# Nanobody substitutions against a YciI family protein

The target is a YciI family protein from Alphaproteobacteria.

Target sequence: MFIILLKFADKAKAPSLMAGHNTWLQRGFEEGLLLLAGTVKPAAGGALIAHGATREAIEAFVAHDPFVAEGVVTAEILDITPARTDTRLAFLKD

Starting nanobody, numbered sequentially along the chain: QVQLQESGGGLVQAGGSLRLSCAASGSIFSATIMGWYRQAPGKQREFVAISVGGTTGYAGSVKGRFTISRDNAKNTVYLQMNSLEPEDTAVYYCNVFRRGRHYWGQGTQVTVSA

Predicted structure:
């Protein structure tokens, strides 16, 4: 599984790219790649949880985000091997 | 459901070129994650190239020599392989990620002789 941290770098570009960013998020959920997207407090930024794809697929997917491509955010990708989960999330160990 | 058919493999001399094709059946989109992986005998399957829309990525060992491209109207992804080396010898697999699943082709053999 992957945790993806999107940290603002050039927040001023965000309004003009927001529609493309939201389309990118929707595509990630439709394809079953993304499990969660949310806002990181207090620093303001985004966090995503992804599962099931190869590392290289995740890297290319993240690079395709208009926010990443145009420098609105930088991305940090954490590759996690789940050791313990709640029963509702047991599929993450697959 | 997605079914994949690779073609274009074969025997080539070092320094030569090949173009692999992968035809996908079923619906794919321009932002669908599609890629190429390879497996040499006795080794693990390794990443070669990936495409998400117009965004591409390459393994370091093939960067500058291989080019991934797509024809979304034909549901087809390509791998142009130039300046081939004997270490590029492998079975090449097409991959699509759709709705939480990986779909793999049967593979096409590429053999590069010295």

All structures and effects described here are computational predictions, not experimental measurements.

## 1. I50S and G53Q

Problem: How does the binder fare with two polar substitutions in CDR2, I50S and G53Q?

Solution: The variant is predicted to bind far worse. In the parent sequence, Ile50 rests against the target's helical Ala57 and Ala60, while Gly53 only grazes target His64. The variant has no reliable pose. Losing a hydrophobic partner for the alanines is a plausible cause, but the two substitutions cannot be separated.

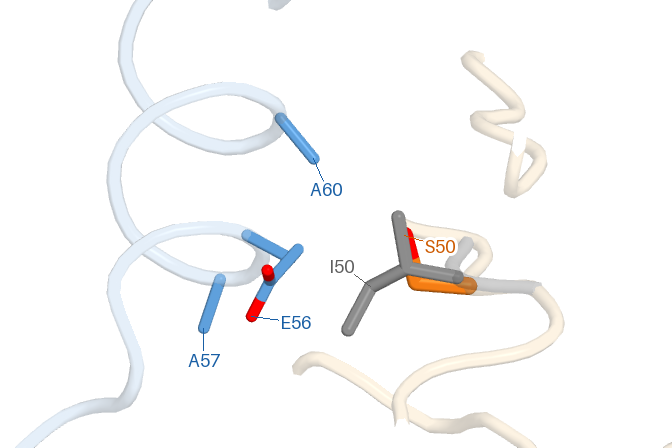
I50S overlaid on the parent pose near target Glu56, Ala57 and Ala60, with the old side chain gray, the new one orange and target residues blue. These views use one predicted model apiece and draw its polar contacts as dashes; the text counts only contacts that most of the models share.

## 2. R98L

Problem: What happens when R98L removes a positive charge from CDR3?

Solution: R98L is expected to reduce affinity. Arg98 lies against target Glu31 and forms a salt bridge with it, whereas neutral leucine hardly reaches that residue. The binder's Arg99 also loses a backbone hydrogen bond to Glu31, suggesting that the charge pair helps position the loop.

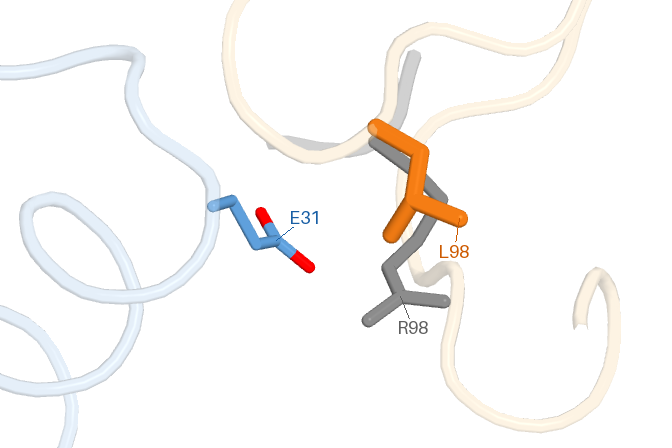
R98L beside target Glu31.

## 3. R98Q and R99K

Problem: How do R98Q and R99K, which keep both CDR3 positions polar, compare with the parent sequence?

Solution: The pair underperforms in silico. Gln98 gives up the salt bridge to target Glu31, and Lys99 keeps the backbone-to-backbone hydrogen bond but loses a further bond to that residue. In CDR2, Ile50 parts from target Ala60 and Val52 from target His64. The missing salt bridge echoes R98L, although R99K may contribute.

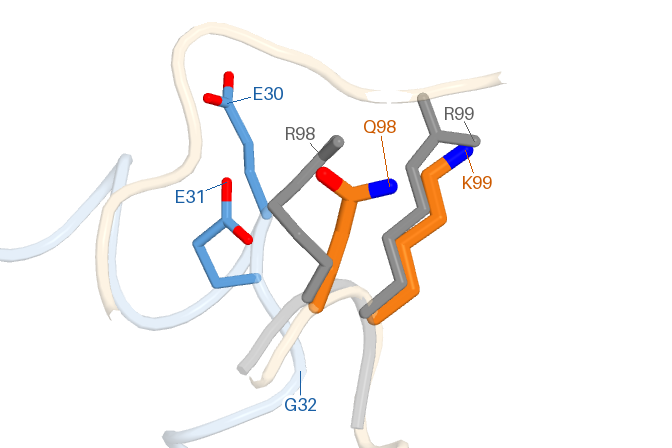
R98Q and R99K near target Glu30, Glu31 and Gly32.

## 4. A31F

Problem: What does an aromatic ring do in CDR1 when introduced by A31F?

Solution: A31F is predicted to improve binding and joins the parent sequence. Ala31 only brushes target Arg27 and His64, while Phe31 packs against Arg27 and Glu31. Charged residues have hydrocarbon stems, and covering these with a ring probably accounts for the gain.

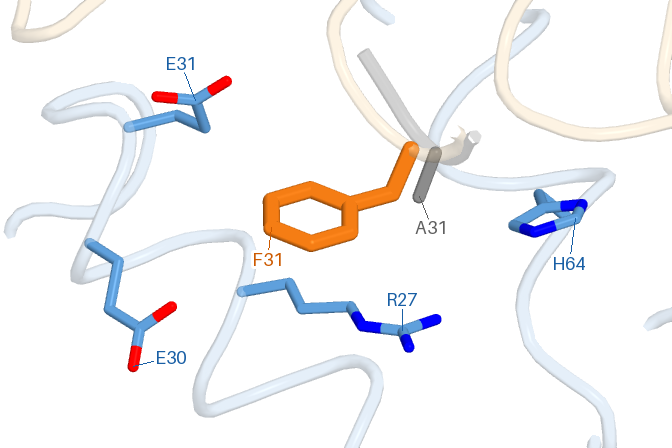
A31F with target Arg27, Glu30, Glu31 and His64.

## 5. F97N

Problem: F97N exchanges a CDR3 ring for a small amide. What follows?

Solution: This variant comes out far behind in the prediction. Phe97 sits on the target loop residues Leu33, Gly52 and Ala53, and with asparagine the binder cannot be placed with confidence. A short polar side chain is presumably a poor cover for this largely nonpolar patch.

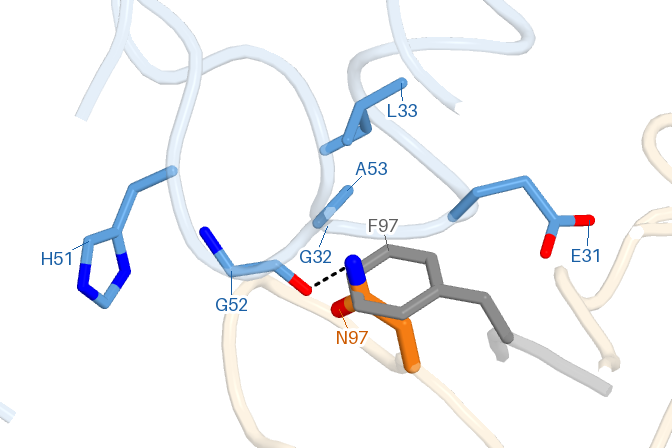
F97N among target residues including Leu33, Gly52 and Ala53.

## 6. F31R

Problem: What is the effect of F31R, which puts a positive charge in CDR1?

Solution: F31R is predicted to impair binding severely. Phe31 lies across target Arg27 and Glu31, but no dependable complex emerges with arginine. Although arginine could in principle pair with Glu31, loss of the ring and repulsion from Arg27 may outweigh that attraction.

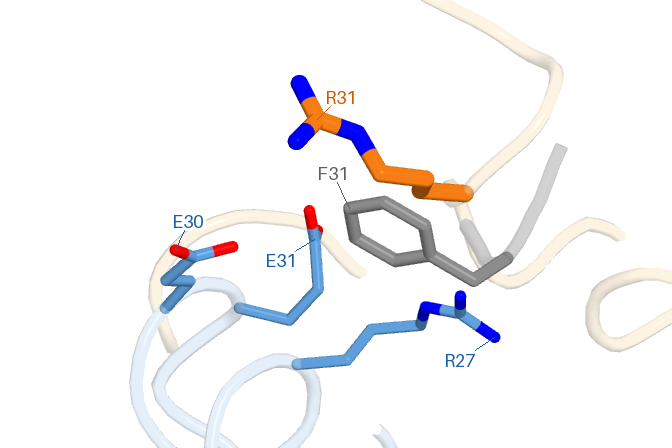
F31R near target Arg27, Glu30 and Glu31.

## 7. G53F

Problem: How does CDR2 respond when G53F replaces a glycine with phenylalanine?

Solution: G53F outperforms the parent sequence in silico and is carried forward. Where glycine merely skims target His64, Phe53 contacts Arg27, Glu31, Phe61 and His64, bridging two helical stretches of the target. Nearby contacts rearrange: binder Val52, for example, gains target Ala57 but loses its backbone hydrogen bond to His64. Filling the space between the helices appears to be worth that cost.

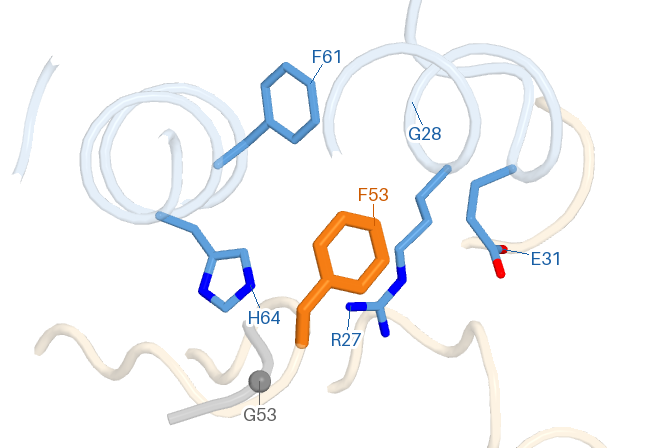
G53F with target Arg27, Gly28, Glu31, Phe61 and His64.

## 8. S30T and G100T

Problem: What results from introducing two threonines, S30T in CDR1 and G100T in CDR3?

Solution: Together they are predicted to bind worse. Ser30 has no lasting target contact, and Thr30 scarcely meets Glu31. Thr100 leans on target Gly32 but lacks the backbone hydrogen bond that Gly100 makes with Glu31. Glycine's flexibility may permit that bond, though neither substitution is tested alone.

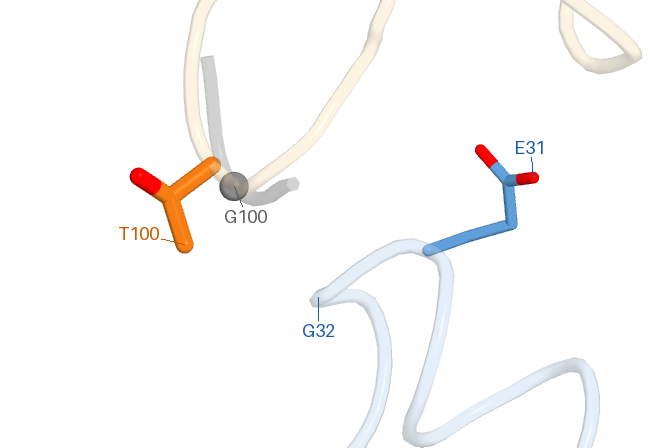
G100T beside target Glu31 and Gly32.

## 9. V52Y and G54D

Problem: V52Y and G54D add bulk and a negative charge on either side of binder Phe53. How does the variant do?

Solution: It underperforms by a wide margin in silico. Val52 contacts target Ala57, Ala60 and Phe61, whereas Tyr52 trades Ala57 for His64. Asp54 grazes His64, where glycine makes no steady contact. Meanwhile Phe53 loses target Arg27, Glu31 and Phe61, which suggests that its new neighbors displace it.

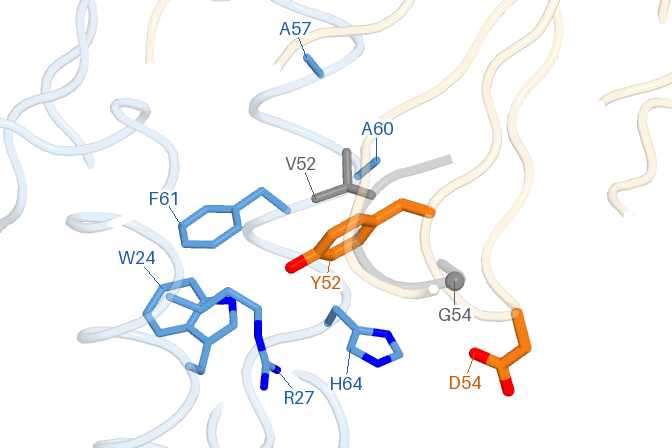
V52Y and G54D with target residues including Ala57, Ala60, Phe61 and His64.

## 10. G54D

Problem: What does G54D do by itself?

Solution: Alone, it comes out behind in the prediction, though less so than the pair. Asp54 gains a hydrogen bond to target His64, and binder Thr32 picks up contacts with Arg27 and Glu31. However, Phe53 no longer packs against Glu31, nor Thr55 against His64. The new interactions apparently fail to repay the lost packing.

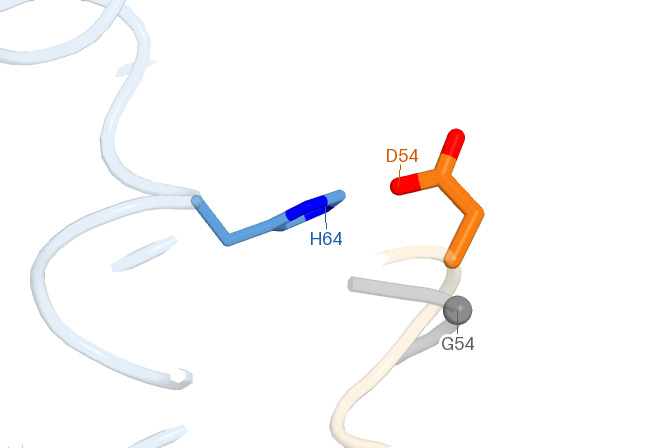
G54D beside target His64.

## 11. V52Q and R98N

Problem: How do two amides, V52Q in CDR2 and R98N in CDR3, affect the design?

Solution: They are expected to reduce affinity sharply, and no trustworthy pose is found. In the current parent sequence, Arg98 has only a glancing contact with target Glu31, while Val52 nestles against Ala57, Ala60 and Phe61. Polar glutamine on that hydrophobic surface is therefore the likelier cause, but its effect is not isolated.

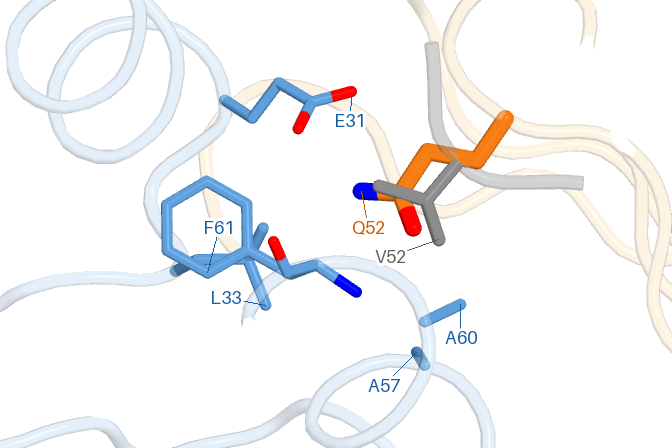
V52Q near target Glu31, Leu33, Ala57, Ala60 and Phe61.

## 12. F31T and I50Y

Problem: F31T removes a ring from CDR1 while I50Y adds one to CDR2. What is the net effect?

Solution: Predicted binding is much worse. Phe31 no longer holds a steady target contact in the parent sequence, whereas Ile50 lies against target Glu56 and Ala57. Tyrosine may be too bulky beside this helix, but without a credible pose the loss cannot be assigned to either substitution.

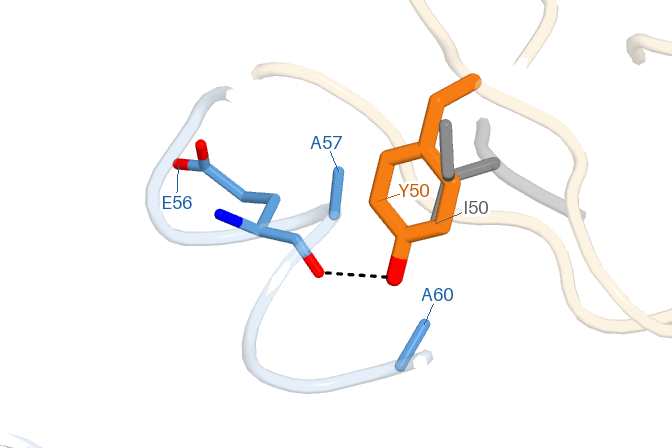
I50Y beside target Glu56, Ala57 and Ala60.

## 13. V52Y

Problem: What does V52Y do when Gly54 is left in place?

Solution: V52Y falls far behind in the prediction. Tyr52 again exchanges target Ala57 for His64, and binder Phe53 again loses Arg27, Glu31 and Phe61. Tyrosine alone thus reproduces the disruption in variant 9. Position 52 seems to need a compact hydrophobic side chain that leaves room for the adjacent ring.

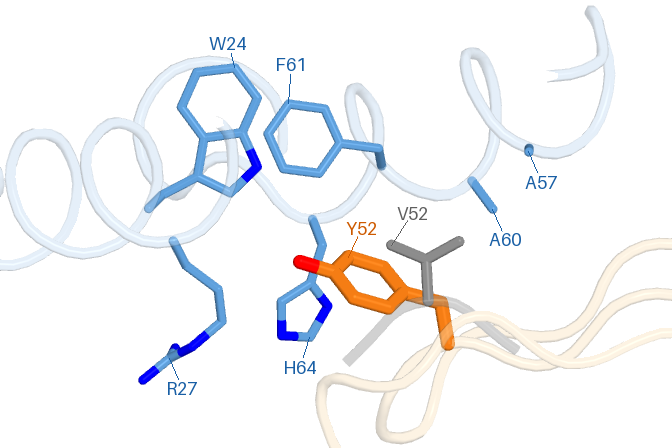
V52Y with target Trp24, Arg27, Ala57, Ala60, Phe61 and His64.

## 14. T55W and G100Y

Problem: What comes of two large aromatics, T55W in CDR2 and G100Y in CDR3?

Solution: The combination is predicted to impair binding greatly. Thr55 touches target Ala60, Ala63 and His64 and hydrogen-bonds to the histidine; Trp55 contacts Trp24 and His64 without that bond. Tyr100 reaches target Gly32 and Leu35 and bonds to the Leu34 backbone, but forfeits glycine's backbone bond to Glu31. Binder Phe53 also loses His64. The original interactions seem to matter more than their replacements, though either substitution could be responsible.

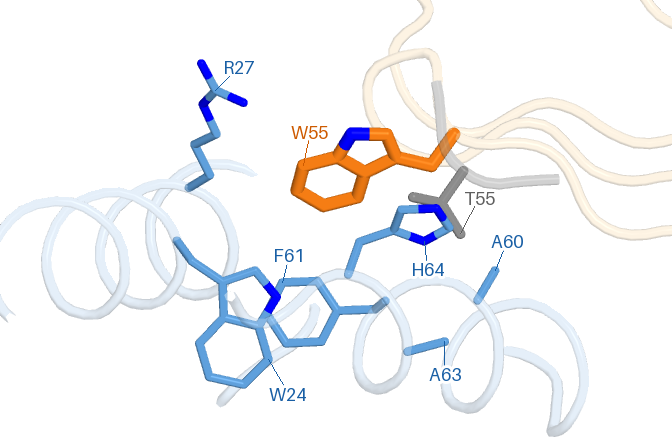
T55W among target residues including Trp24, Ala60, Ala63 and His64.

## 15. I33L

Problem: I33L changes the branching of a CDR1 side chain. How does it compare?

Solution: It underperforms heavily in silico. Ile33 rests on target Glu31, while Leu33 instead meets the target's Leu33 and Ala57. CDR2 loses packing between Val52 and target Ala57, Phe53 and Glu31, and Thr55 and His64. Leucine may compete with Val52 for space, so shape can matter even at equal size.

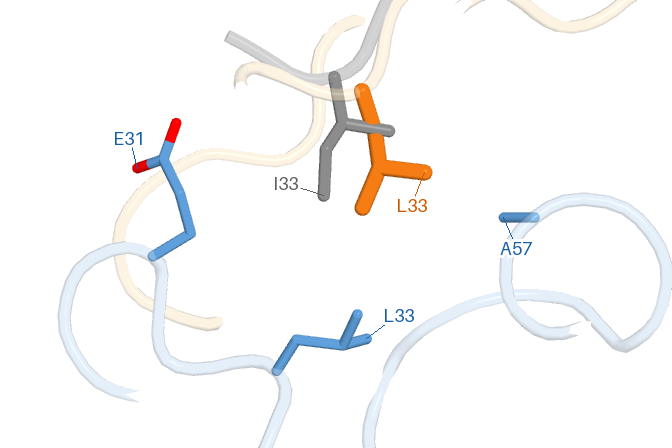
Binder I33L near target Glu31, Leu33 and Ala57.

## 16. F53L

Problem: What happens when F53L makes this CDR2 position aliphatic?

Solution: A large drop in affinity is expected. Leu53 retains target Phe61 and His64 and adds a backbone hydrogen bond to His64, but lacks the ring's contacts with Arg27 and Glu31. Binder Thr55 also stops packing against His64. Leucine appears too small to span both helices.

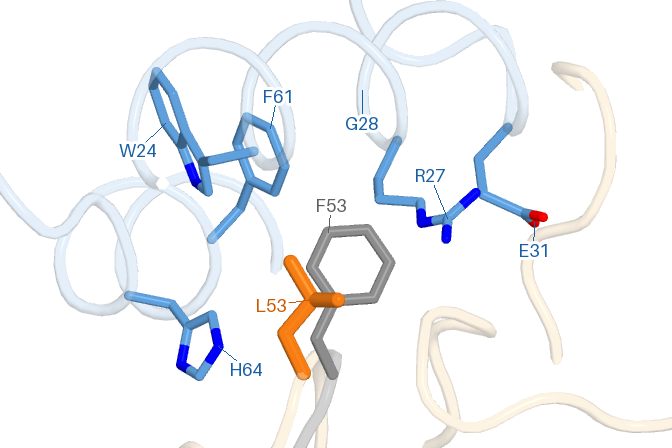
F53L with target residues including Arg27, Glu31, Phe61 and His64.

## 17. F31Y

Problem: What is the effect of adding a hydroxyl to the CDR1 ring through F31Y?

Solution: F31Y is predicted to bind far worse. Unlike Phe31 in this parent sequence, Tyr31 packs against target Arg27 and Glu31 and hydrogen-bonds to Glu30. Yet the same CDR2 contacts disappear as with I33L. Engaging the target here may pull the binder away from a better fit elsewhere.

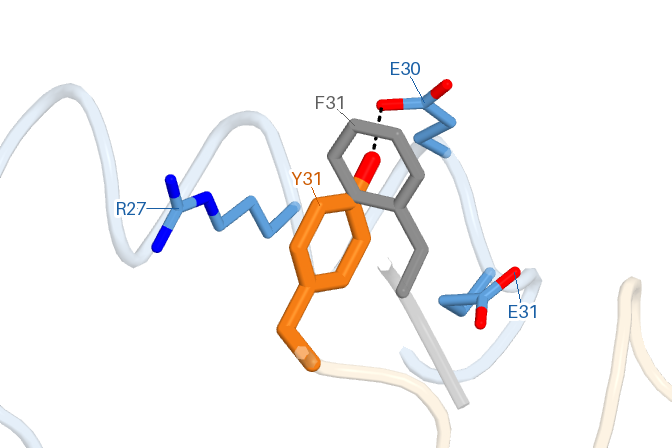
F31Y beside target Arg27, Glu30 and Glu31.

## 18. N95Y and H102S

Problem: How do N95Y and H102S, near opposite ends of CDR3, change the outcome?

Solution: The pair comes out ahead in the prediction, and both are kept. Asn95 has no stable target contact, whereas Tyr95 lies against Thr54 and hydrogen-bonds to its backbone. Ser102 preserves the bond that His102 makes to the target's Gly52 backbone. In the framework, Tyr37 gains a hydrogen bond to target Glu56 and Trp104 meets Thr54, although Thr55 in CDR2 leaves Ala60. Closer contact around Thr54 plausibly explains the gain, with credit belonging to the pair.

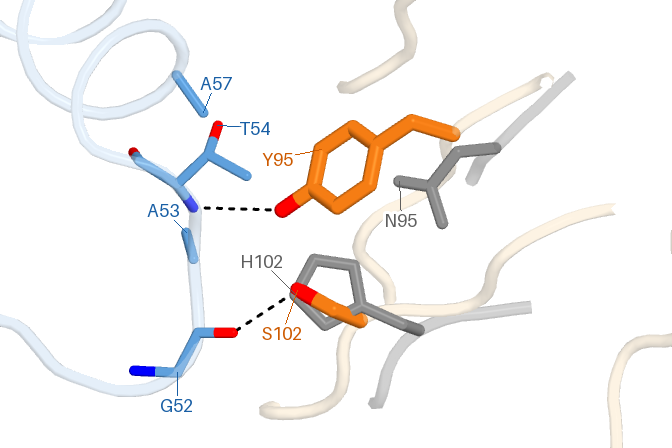
N95Y and H102S with target Gly52, Ala53, Thr54 and Ala57.

## The resulting design

Variant 18 is the best overall. It carries A31F, G53F, N95Y and H102S, has a confidently modelled interface, and is predicted to bind far better than the starting nanobody.

Final sequence: QVQLQESGGGLVQAGGSLRLSCAASGSIFSFTIMGWYRQAPGKQREFVAISVFGTTGYAGSVKGRFTISRDNAKNTVYLQMNSLEPEDTAVYYCYVFRRGRSYWGQGTQVTVSA

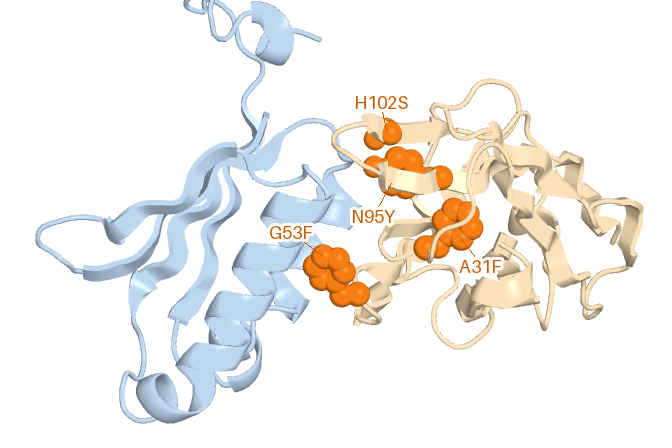
The whole final complex, with the target pale blue, the binder pale orange and side chains that differ from the start as orange spheres.

## What this target wants from a binder

The predictions favor a closely fitted, hydrophobic CDR2 against the target's helices. Ile50 covers Glu56 and Ala57, compact Val52 sits on Ala57, Ala60 and Phe61, and aromatic Phe53 spans Arg27, Glu31, Phe61 and His64. Small, polar Thr55 adds a hydrogen bond to His64. In CDR1, Ile33 and Phe31 are preferred over even close relatives, although the final contacts do not explain the preference for Phe31.

In CDR3, the favored arrangement puts the Phe97 ring over target Gly32, Leu33, Gly52 and Ala53, with backbone hydrogen bonds from Arg99 and Gly100 to Glu31. Tyr95 and Ser102 offer hydrogen bonds to the target backbone at Thr54 and Gly52, supported by framework Tyr37, Phe47 and Trp104 around Thr54 and Glu56. Arg98 is favored in the starting design, but its salt bridge does not persist.

The predictions argue against a small polar residue at binder position 97, extra bulk at 52, a smaller side chain at 53 and a positive charge at 31. Every variant replacing Ile50, Gly54 or Gly100 also falls behind, mostly in combination with another substitution. Above all, they disfavor new contacts that come at the expense of the packing around Phe53.